The binder covers a largely hydrophobic surface on a DUF6036 domain-containing protein from Thermoleophilia. The target's helices contribute Val16, Phe20, Leu36 and Thr40, and its strands add Leu125, Ile127, Leu129, Leu132, Ile134 and Ile136. Polar target residues such as Glu17, Gln39 and Gln128 border this patch.

Target sequence: MTPQAEDPDARRPPDVERIFATLAAHDVDYVVVGGLAVQTHGHMRTTFDIDIYPRPTPDNLGRLADALRALEARALNPGSEEIDISAAMLPRATLWQFDSRDGAIDVLHDAPGAPPYEELRAGALVIQLGGLEIAIAGRDDLISMKRAGARPVDLDDLAVLTEPPPPDN

The starting design is a 68-residue minibinder that meets this surface mainly through its first and fourth helices and the loop before the fourth.

Starting binder sequence: MSEELRPFLNFIRGLFRLSDEQFRELVRAVENGTVEEFAARLLEEMGGRNESFFRAFVEEVRALQAAQ

Modelled complex:
């Protein structure tokens, strides 16, 4: 839980800069997926969640665990409130939902419809921002993941991803 | 707008949760060379948070435009 919810306007908005900088400082290999990735390909989303798919090696998951601890992350999954974040913990769920001082972070593992990580990363679009390289899942991989999920929000994403992006001009 | 610039602006739209109106303003600002003024207004509206990303955002727009 954020420390103080009694005055939400007094809390700073999510600090996405600190989230991405912390992941980079710990040399975490990951690809952004989910709503932010869908928006990057042309669909507007109003939620501000960062969904990441890390390389599933023990070393990388250990670095991610360190980054999540540095962000003071707390898992929101039922029954997980007292679990220490660790490389061994992260593969035990397909989706970990973390809350942190700097914003919500969702971490995926072995998600249905995702290709092997090396293929996911190879197909990614790389965004440069503030000296950081941020890999965004490719359109075909997002479509595959959303079809496997088949939730209502996934169906909305599929409609956008299967249509041409609107003109920007 | 280039194929590289469009996904960048979409990423910025998602990252900072720009409204439809704000995104149209961003696109116009990029077209008119006034993206620094847009970024400054947005930074003020966000209470100064993510300041480094707003500076980087302006620089990356310039870099992507120059690469065309």
């Amino acid at each position: 839980m954020t420390p103080q919810a009694e005055d939400p306007d007094a809390r700073r908005p999510p600090d996405v800069e600190r989230i991405f900088a912390t992941l980079a400082a710990h040399d975490v290999d990951y690809v952004v997926v989910g709503g932010l990735a869908v928006q990057t390909h042309g669909h507007m989303r109003t939620t501000f969640d960062i969904d990441i798919y890390p390389r599933p090696t023990p070393d990388n998951l250990g670095r991610l665990a360190d980054a999540l601890r540095a962000l003071e992350a707390r898992a929101l999954n039922p029954g997980s409130e007292e679990i220490d974040i660790s490389a061994a913990m992260l593969p035990r769920a397909t989706l970990w939902q973390f809350d942190s001082r700097d914003g919500a972070i969702d971490v995926l593992h072995d998600a249905p419809g995702a290709p092997p990580y090396e293929e996911l990363r190879a197909g990614a679009l790389v965004i440069q921002l503030g000296g950081l390289e941020i890999a965004i899942a490719g359109r075909d991989d997002l479509i595959s993941m959303k079809r496997a999920g088949a939730r209502p929000v996934d169906l909305d994403d599929l409609a956008v991803l299967t249509e041409p992006p609107p003109p920007d001009n | 707008m280039s194929e590289e610039l469009r996904p960048f602006l979409n990423f910025i739209r998602g990252l900072f949760r720009l409204s439809d109106e704000q995104f149209r303003e961003l696109v116009r600002a990029v077209e008119n060379g006034t993206v620094e003024e847009f970024a400054a207004r947005l930074l003020e509206e966000m209470g100064g948070r993510n300041e480094s990303f707003f500076r980087a955002f302006v620089e990356e727009v310039r870099a992507l435009q120059a690469a065309q």

All structures and binding effects here come from prediction, not from laboratory measurement. Each candidate adds replacements to the working design, the best binder so far, and is compared with it.

## Candidate 1: F11N+E60H

F11N+E60H strongly disfavors predicted binding, leaving no reliable bound structure. In the binder's first helix, Phe11 ordinarily nestles among the target's Leu36, Thr40, Ile127, Ile134 and Ile136, while Glu60 in the fourth rests against target Gln128. A small, polar asparagine is a poor match for that greasy pocket and is the likelier cause, although the two replacements are not separated.

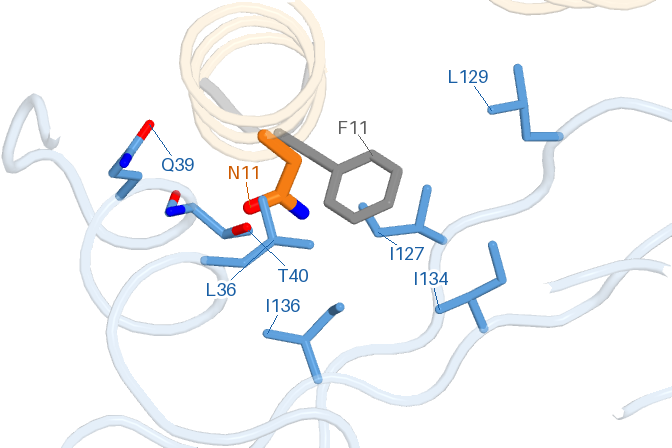
F11N laid onto the earlier pose near target Leu36, Thr40 and Ile127, with the old side chain gray, the new one orange and target residues blue. Throughout, dashed lines are the polar contacts of just the one model drawn; the description keeps to bonds found in a majority of the models.

## Candidate 2: E31Q+A56K

Here E31Q+A56K is examined, and predicted binding is diminished. Binder position 31, in the second helix, has little contact to lose. In the fourth helix, Ala56 sits against target Leu129, whereas lysine meets Gly130 instead. The binder's Asn50 and Ser52 also lose hydrogen bonds to target Val16 and Glu17. A long, charged side chain may fit poorly where a methyl group lies against leucine.

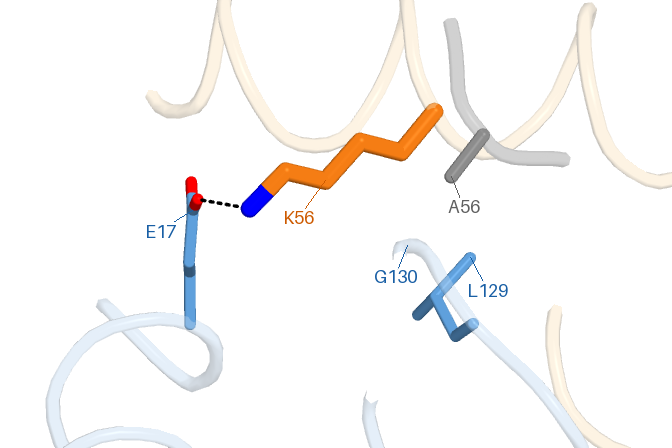
A56K with target Glu17, Leu129 and Gly130.

## Candidate 3: F11S+R49D+A56E

Predicted affinity for F11S+R49D+A56E falls steeply, and the binder has no dependable placement. Serine removes the ring from the pocket at binder position 11. Aspartate reverses the charge of the binder's loop residue Arg49, which lies against target Arg12 and Pro13, and glutamate puts a charge where Ala56 meets target Leu129. Emptying the pocket could be enough, but any of the three may contribute.

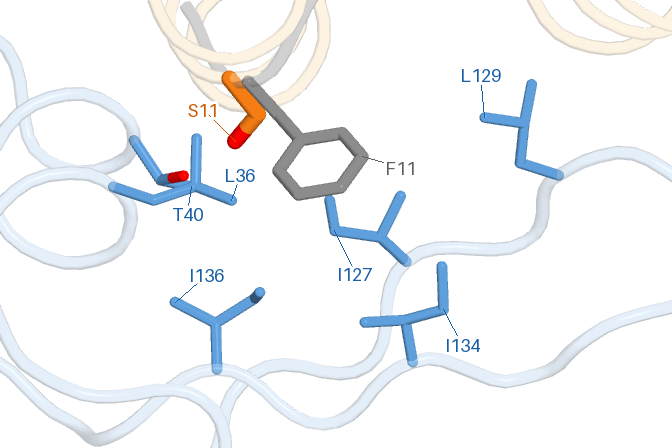
F11S laid onto the earlier pose among target Leu36, Thr40, Ile127 and Ile136.

## Candidate 4: F8V+N50M+A56I

Relative to the working design, F8V+N50M+A56I is predicted to bind far worse, with no trustworthy complex to inspect. Binder Phe8 normally covers target Ile127 and Leu129, and valine has less reach. Binder Asn50 hydrogen-bonds to the backbone of target Val16 and Glu17, which methionine's side chain cannot do in the same way. Isoleucine adds bulk at binder position 56. All three new residues are hydrophobic, so greasiness alone is evidently not enough.

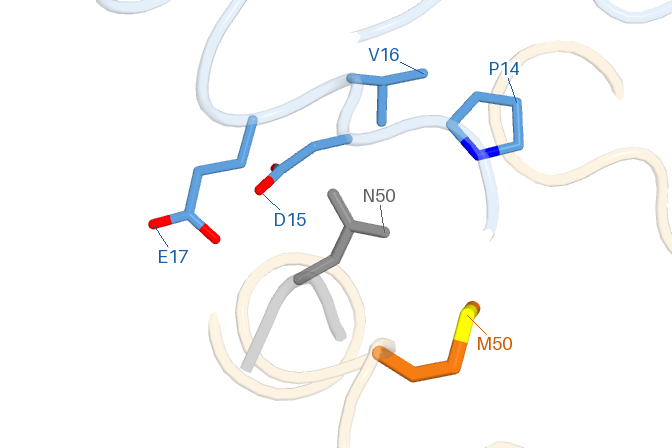
N50M laid onto the earlier pose beside target Asp15, Val16 and Glu17.

## Candidate 5: F8I+D20E+A56V

Modelled binding after F8I+D20E+A56V is weaker. Binder Ile8 keeps target Ile127 but lets go of Leu129, and Val56 trades Leu129 for Gly130. Binder position 20 is peripheral in either form. The binder's Phe11 and Ile12 pick up target Leu129, but hydrogen bonds from its residues 49 and 52 disappear. The original ring and methyl group may simply fit this strand better.

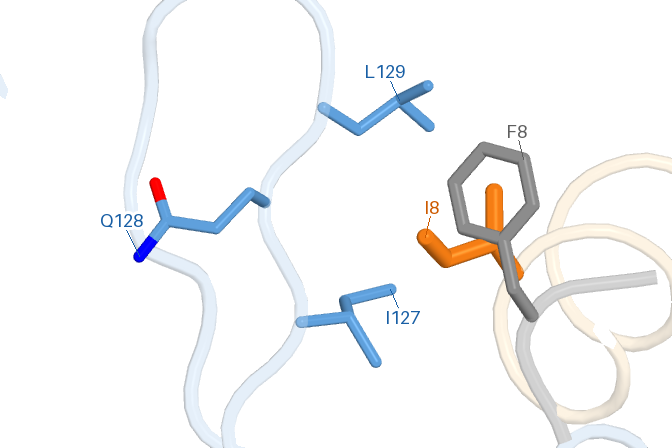
F8I with target Ile127, Gln128 and Leu129.

## Candidate 6: R6N

What is modelled here is R6N, and it appears to leave binding essentially unaffected. Arg6, in the binder's first helix, forms a salt bridge with Asp168 near the end of the target chain, and asparagine finds no lasting partner. Such ion pairs often add little when water competes for both charges, which may be the case here.

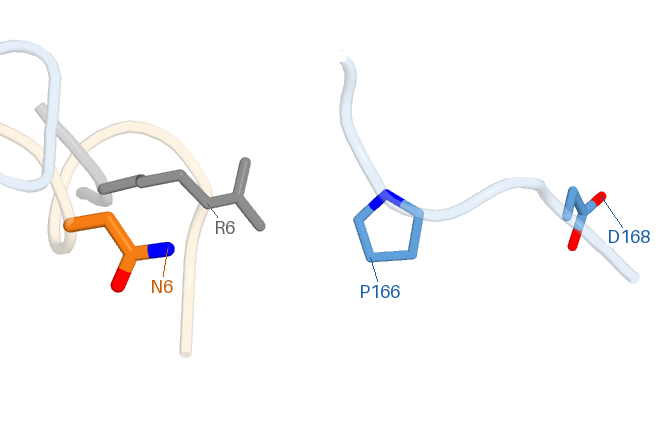
R6N with target Pro166 and Asp168.

## Candidate 7: L15S+R49Q+F53V

L15S+R49Q+F53V has a roughly neutral influence on predicted binding, although the binder shifts position. Binder Ser15 still touches target Val16, while Gln49 leaves target Arg12 and Pro13. Binder Phe53 spans target Val16, Glu17, Phe20, Leu129 and Leu132, but valine reaches only Glu17. Binder Phe11 gains target Phe20, yet the contacts do not really explain why so much loss is tolerated.

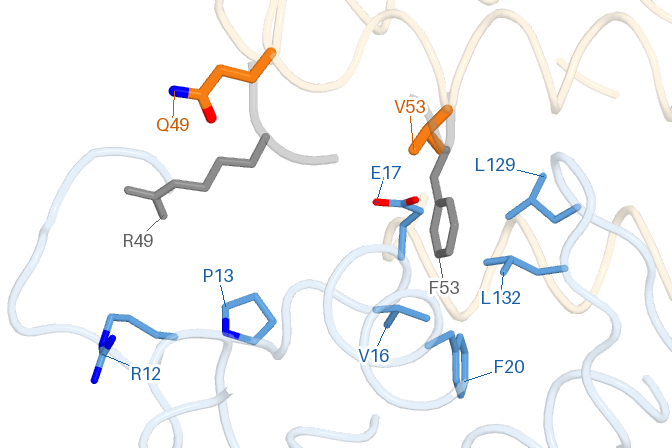
F53V and R49Q with target Arg12, Pro13, Glu17, Phe20 and Leu129.

## Candidate 8: R49Y

When R49Y is examined, computed binding is about unchanged. Tyrosine lies against target Arg12 and Pro13 as the binder's arginine does, without the like charges or the hydrogen bond to Pro13's backbone. The binder's Asn50 and Ser52 lose hydrogen bonds too, while its Phe11 gains target Phe20. Gains and losses may cancel, or this loop may simply be accommodating.

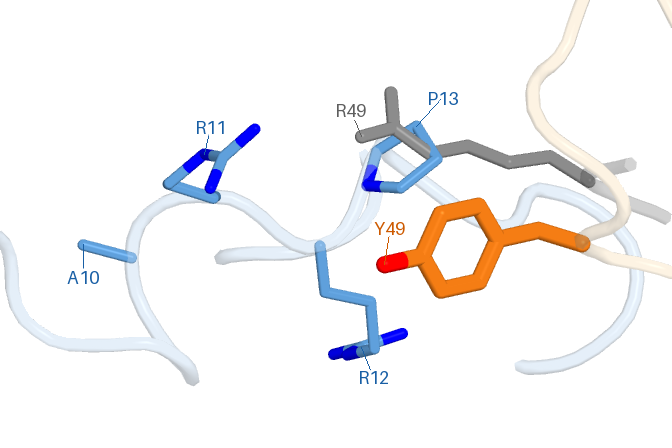
R49Y with target Arg11, Arg12 and Pro13.

## Candidate 9: F8H+R13L

Predicted affinity for F8H+R13L goes down. At binder position 8, histidine gives up packing on target Ile127 and Leu129 for a hydrogen bond to the backbone of Gln128. Binder Leu13 only grazes target Gln39, much like the arginine before it. The more polar ring at position 8 is the likelier culprit, since one hydrogen bond may not repay uncovering two hydrophobic side chains.

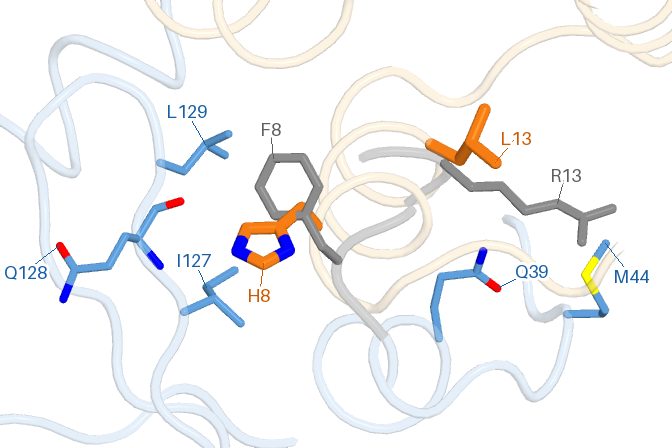
F8H and R13L with target Gln39, Ile127, Gln128 and Leu129.

## Candidate 10: F57M

Compared with the working design, F57M is predicted to bind better. Both residues, in the binder's fourth helix, only brush target Leu129, so direct contact does not explain the gain. Elsewhere, binder Phe16 now meets target Val16 and binder Arg17 meets target Thr46, while binder Arg49 loosens its hold. Flexible methionine may let the helices settle differently. F57M enters the working design.

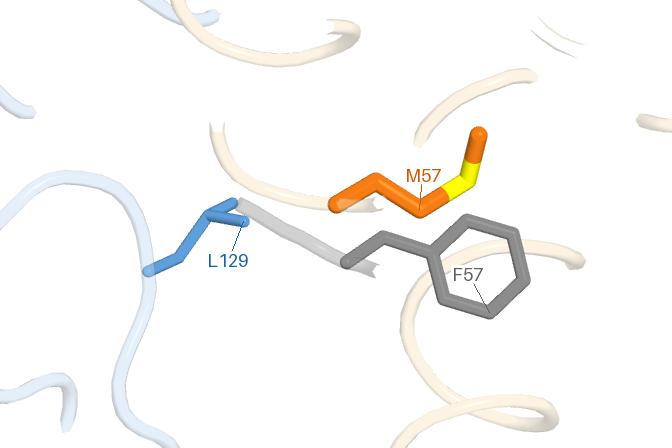
F57M with target Leu129.

## Candidate 11: N10I+F11S

Binding after N10I+F11S is expected to be much weaker, and no convincing arrangement emerges. Binder Asn10 ordinarily packs against target Thr40 and hydrogen-bonds to its backbone, but isoleucine has no polar group on its side chain. Serine again leaves the neighboring pocket unfilled. Every candidate with a small polar residue at binder position 11 has fared this way, though always alongside other replacements.

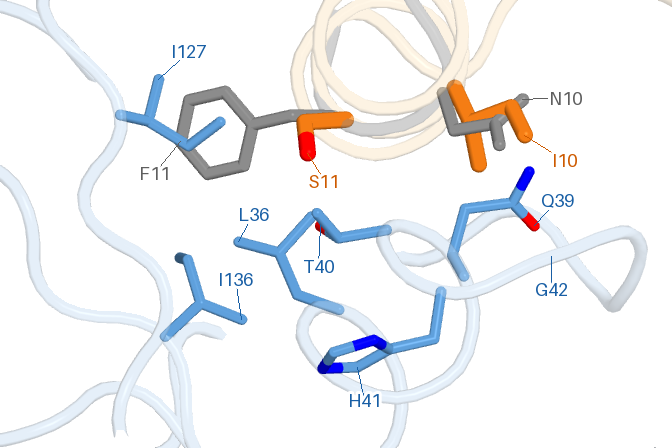
F11S and N10I laid onto the earlier pose near target Leu36, Thr40 and Ile127.

## Candidate 12: R13Q+S52N

R13Q+S52N is modelled next, and it appears to enhance binding. Where binder Arg13 only skims the target, glutamine hydrogen-bonds to target Gln39 and packs against Met44. At the start of the binder's fourth helix, Asn52 keeps serine's backbone hydrogen bond to target Glu17 and adds another bond and packing there. Binder Asn10 also gains a bond to target Gln39. Amides both donate and accept hydrogen bonds, which plausibly suits these polar borders. Neither replacement can be credited alone, and both are carried forward.

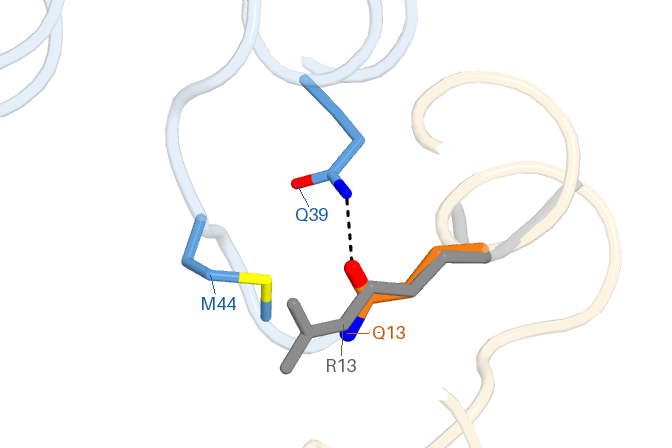
R13Q with target Gln39 and Met44.

## Candidate 13: G14D+L15Y+F16L

G14D+L15Y+F16L heavily disfavors binding in the prediction, which yields no credible docked structure. In the working design, binder Gly14 lies just off target Leu36, Gln39 and Phe48, binder Leu15 contacts target Val16 and Phe20, and binder Phe16 shares that valine. Aspartate brings charge and bulk where there was no side chain, and tyrosine needs more room than leucine. Crowding is a reasonable guess, but its source is unresolved.

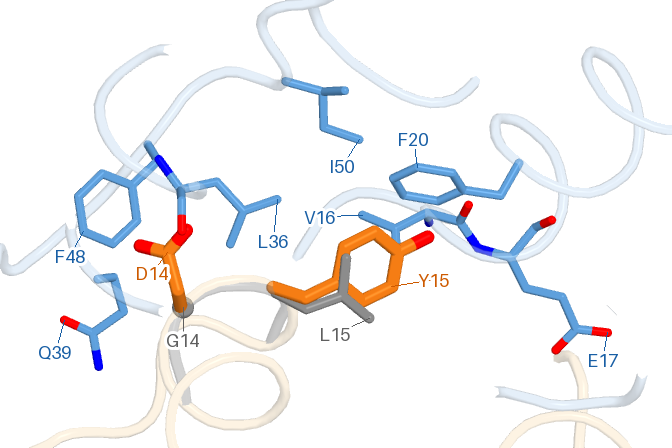
L15Y and G14D laid onto the earlier pose near target Val16, Phe20, Leu36 and Phe48.

## Candidate 14: E60Q

Here E60Q is examined, and predicted binding is practically unaffected. Glutamine rests against target Gln128 just as the binder's glutamate does. The two have nearly the same shape, so the negative charge seems unimportant here.

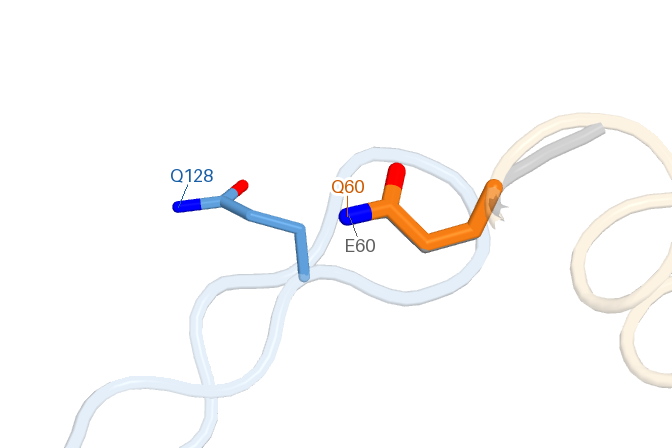
E60Q with target Gln128.

## Candidate 15: R17K

Predicted affinity for R17K stays about the same. Arg17, in the loop after the binder's first helix, touches target Pro14 and Thr47 and hydrogen-bonds to the backbone of Phe48. Lysine packs against Phe48 instead. Either long, basic side chain seems adequate, so that hydrogen bond appears dispensable.

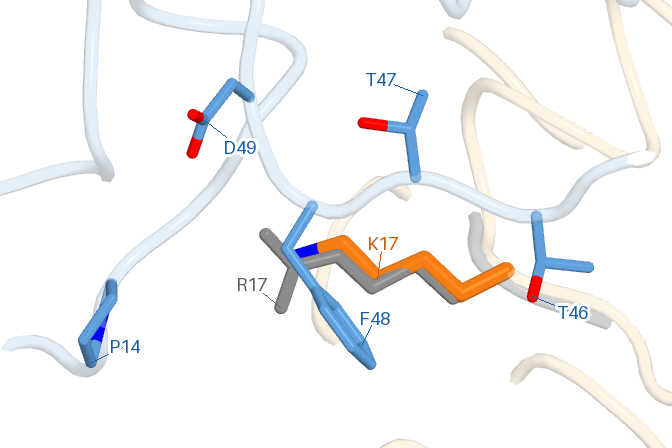
R17K with target Pro14, Thr47 and Phe48.

## Candidate 16: P7N+E60Y

Relative to the working design, P7N+E60Y is predicted to bind worse. Binder Asn7 retains proline's contact with target Leu125, but sets a polar amide against a hydrocarbon. Binder Tyr60 loses the contact with target Gln128. Either could be responsible, and a new salt bridge from binder Asp20 to target Arg45 does not make up the difference.

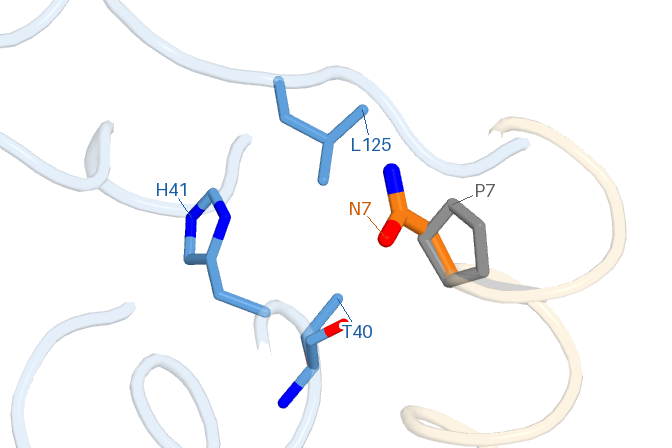
P7N with target Thr40, His41 and Leu125.

## Candidate 17: P7I+F54L+E59V

Computed binding after P7I+F54L+E59V is stronger. Binder Ile7 takes over the contact with target Leu125, while positions 54 and 59 in the fourth helix make no steady contact before or after. Binder Asn50 gains a backbone hydrogen bond to target Asp15. Isoleucine may offer the leucine a better hydrophobic partner, but the other two replacements could act through the binder's fold. All three join the working design.

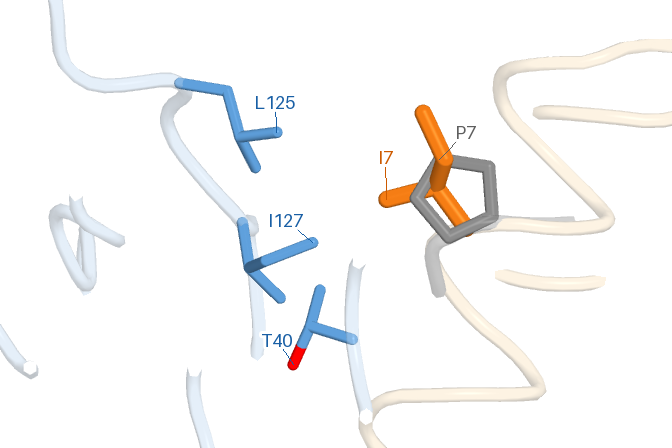
P7I with target Thr40, Leu125 and Ile127.

## Candidate 18: F11Y

The change modelled in this case is F11Y, and it appears to impair binding. Binder Tyr11 still contacts target Leu36, Thr40, Ile127 and Ile136, but loses Ile134. As the only replacement, it offers a clean comparison: the ring still occupies the pocket, but its added hydroxyl probably fits poorly among the hydrocarbon side chains.

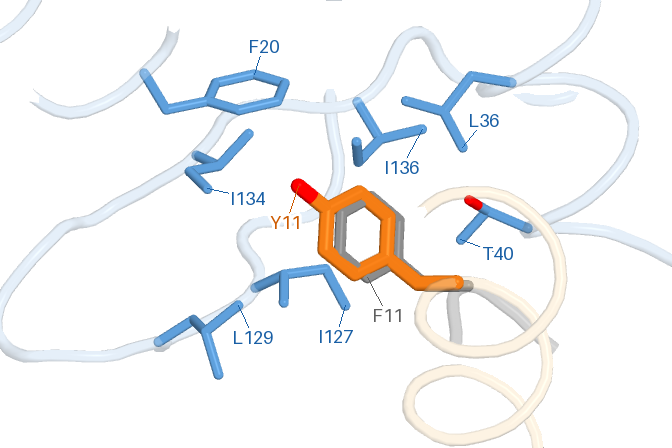
F11Y with target Leu36, Thr40, Ile127, Ile134 and Ile136.

## What the target wants

The best design is candidate 17, which carries P7I+R13Q+S52N+F54L+F57M+E59V. It is predicted to bind far better than the starting design, with a confidently modelled interface.

Final binder sequence: MSEELRIFLNFIQGLFRLSDEQFRELVRAVENGTVEEFAARLLEEMGGRNENFLRAMVVEVRALQAAQ

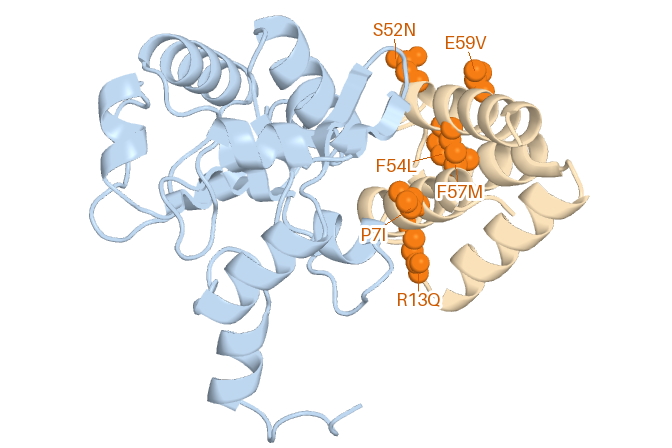
The whole final complex, with the target pale blue, the binder pale orange and side chains that differ from the start as orange spheres.

The predictions favor a hydrophobic center on the binder: phenylalanine at position 11 in the pocket around target Leu36, Ile127 and Ile134, another at 8 across target Ile127 and Leu129, and isoleucine at 7 against target Leu125. Around it they favor amides, with binder Asn10 and Gln13 at target Thr40 and Gln39, and binder Asn50 and Asn52 along target Asp15 to Glu17. Methionine is preferred to phenylalanine at binder position 57. Binder Phe53 makes broad contact but appears replaceable in at least one combination, and positions 6, 17, 49 and 60 tolerate the single replacements tried.

The predictions argue against small or polar residues at binder position 11, where even tyrosine's hydroxyl is costly. They also caution against giving up Phe8 or enlarging Gly14 or Ala56, although that evidence comes only from combined replacements.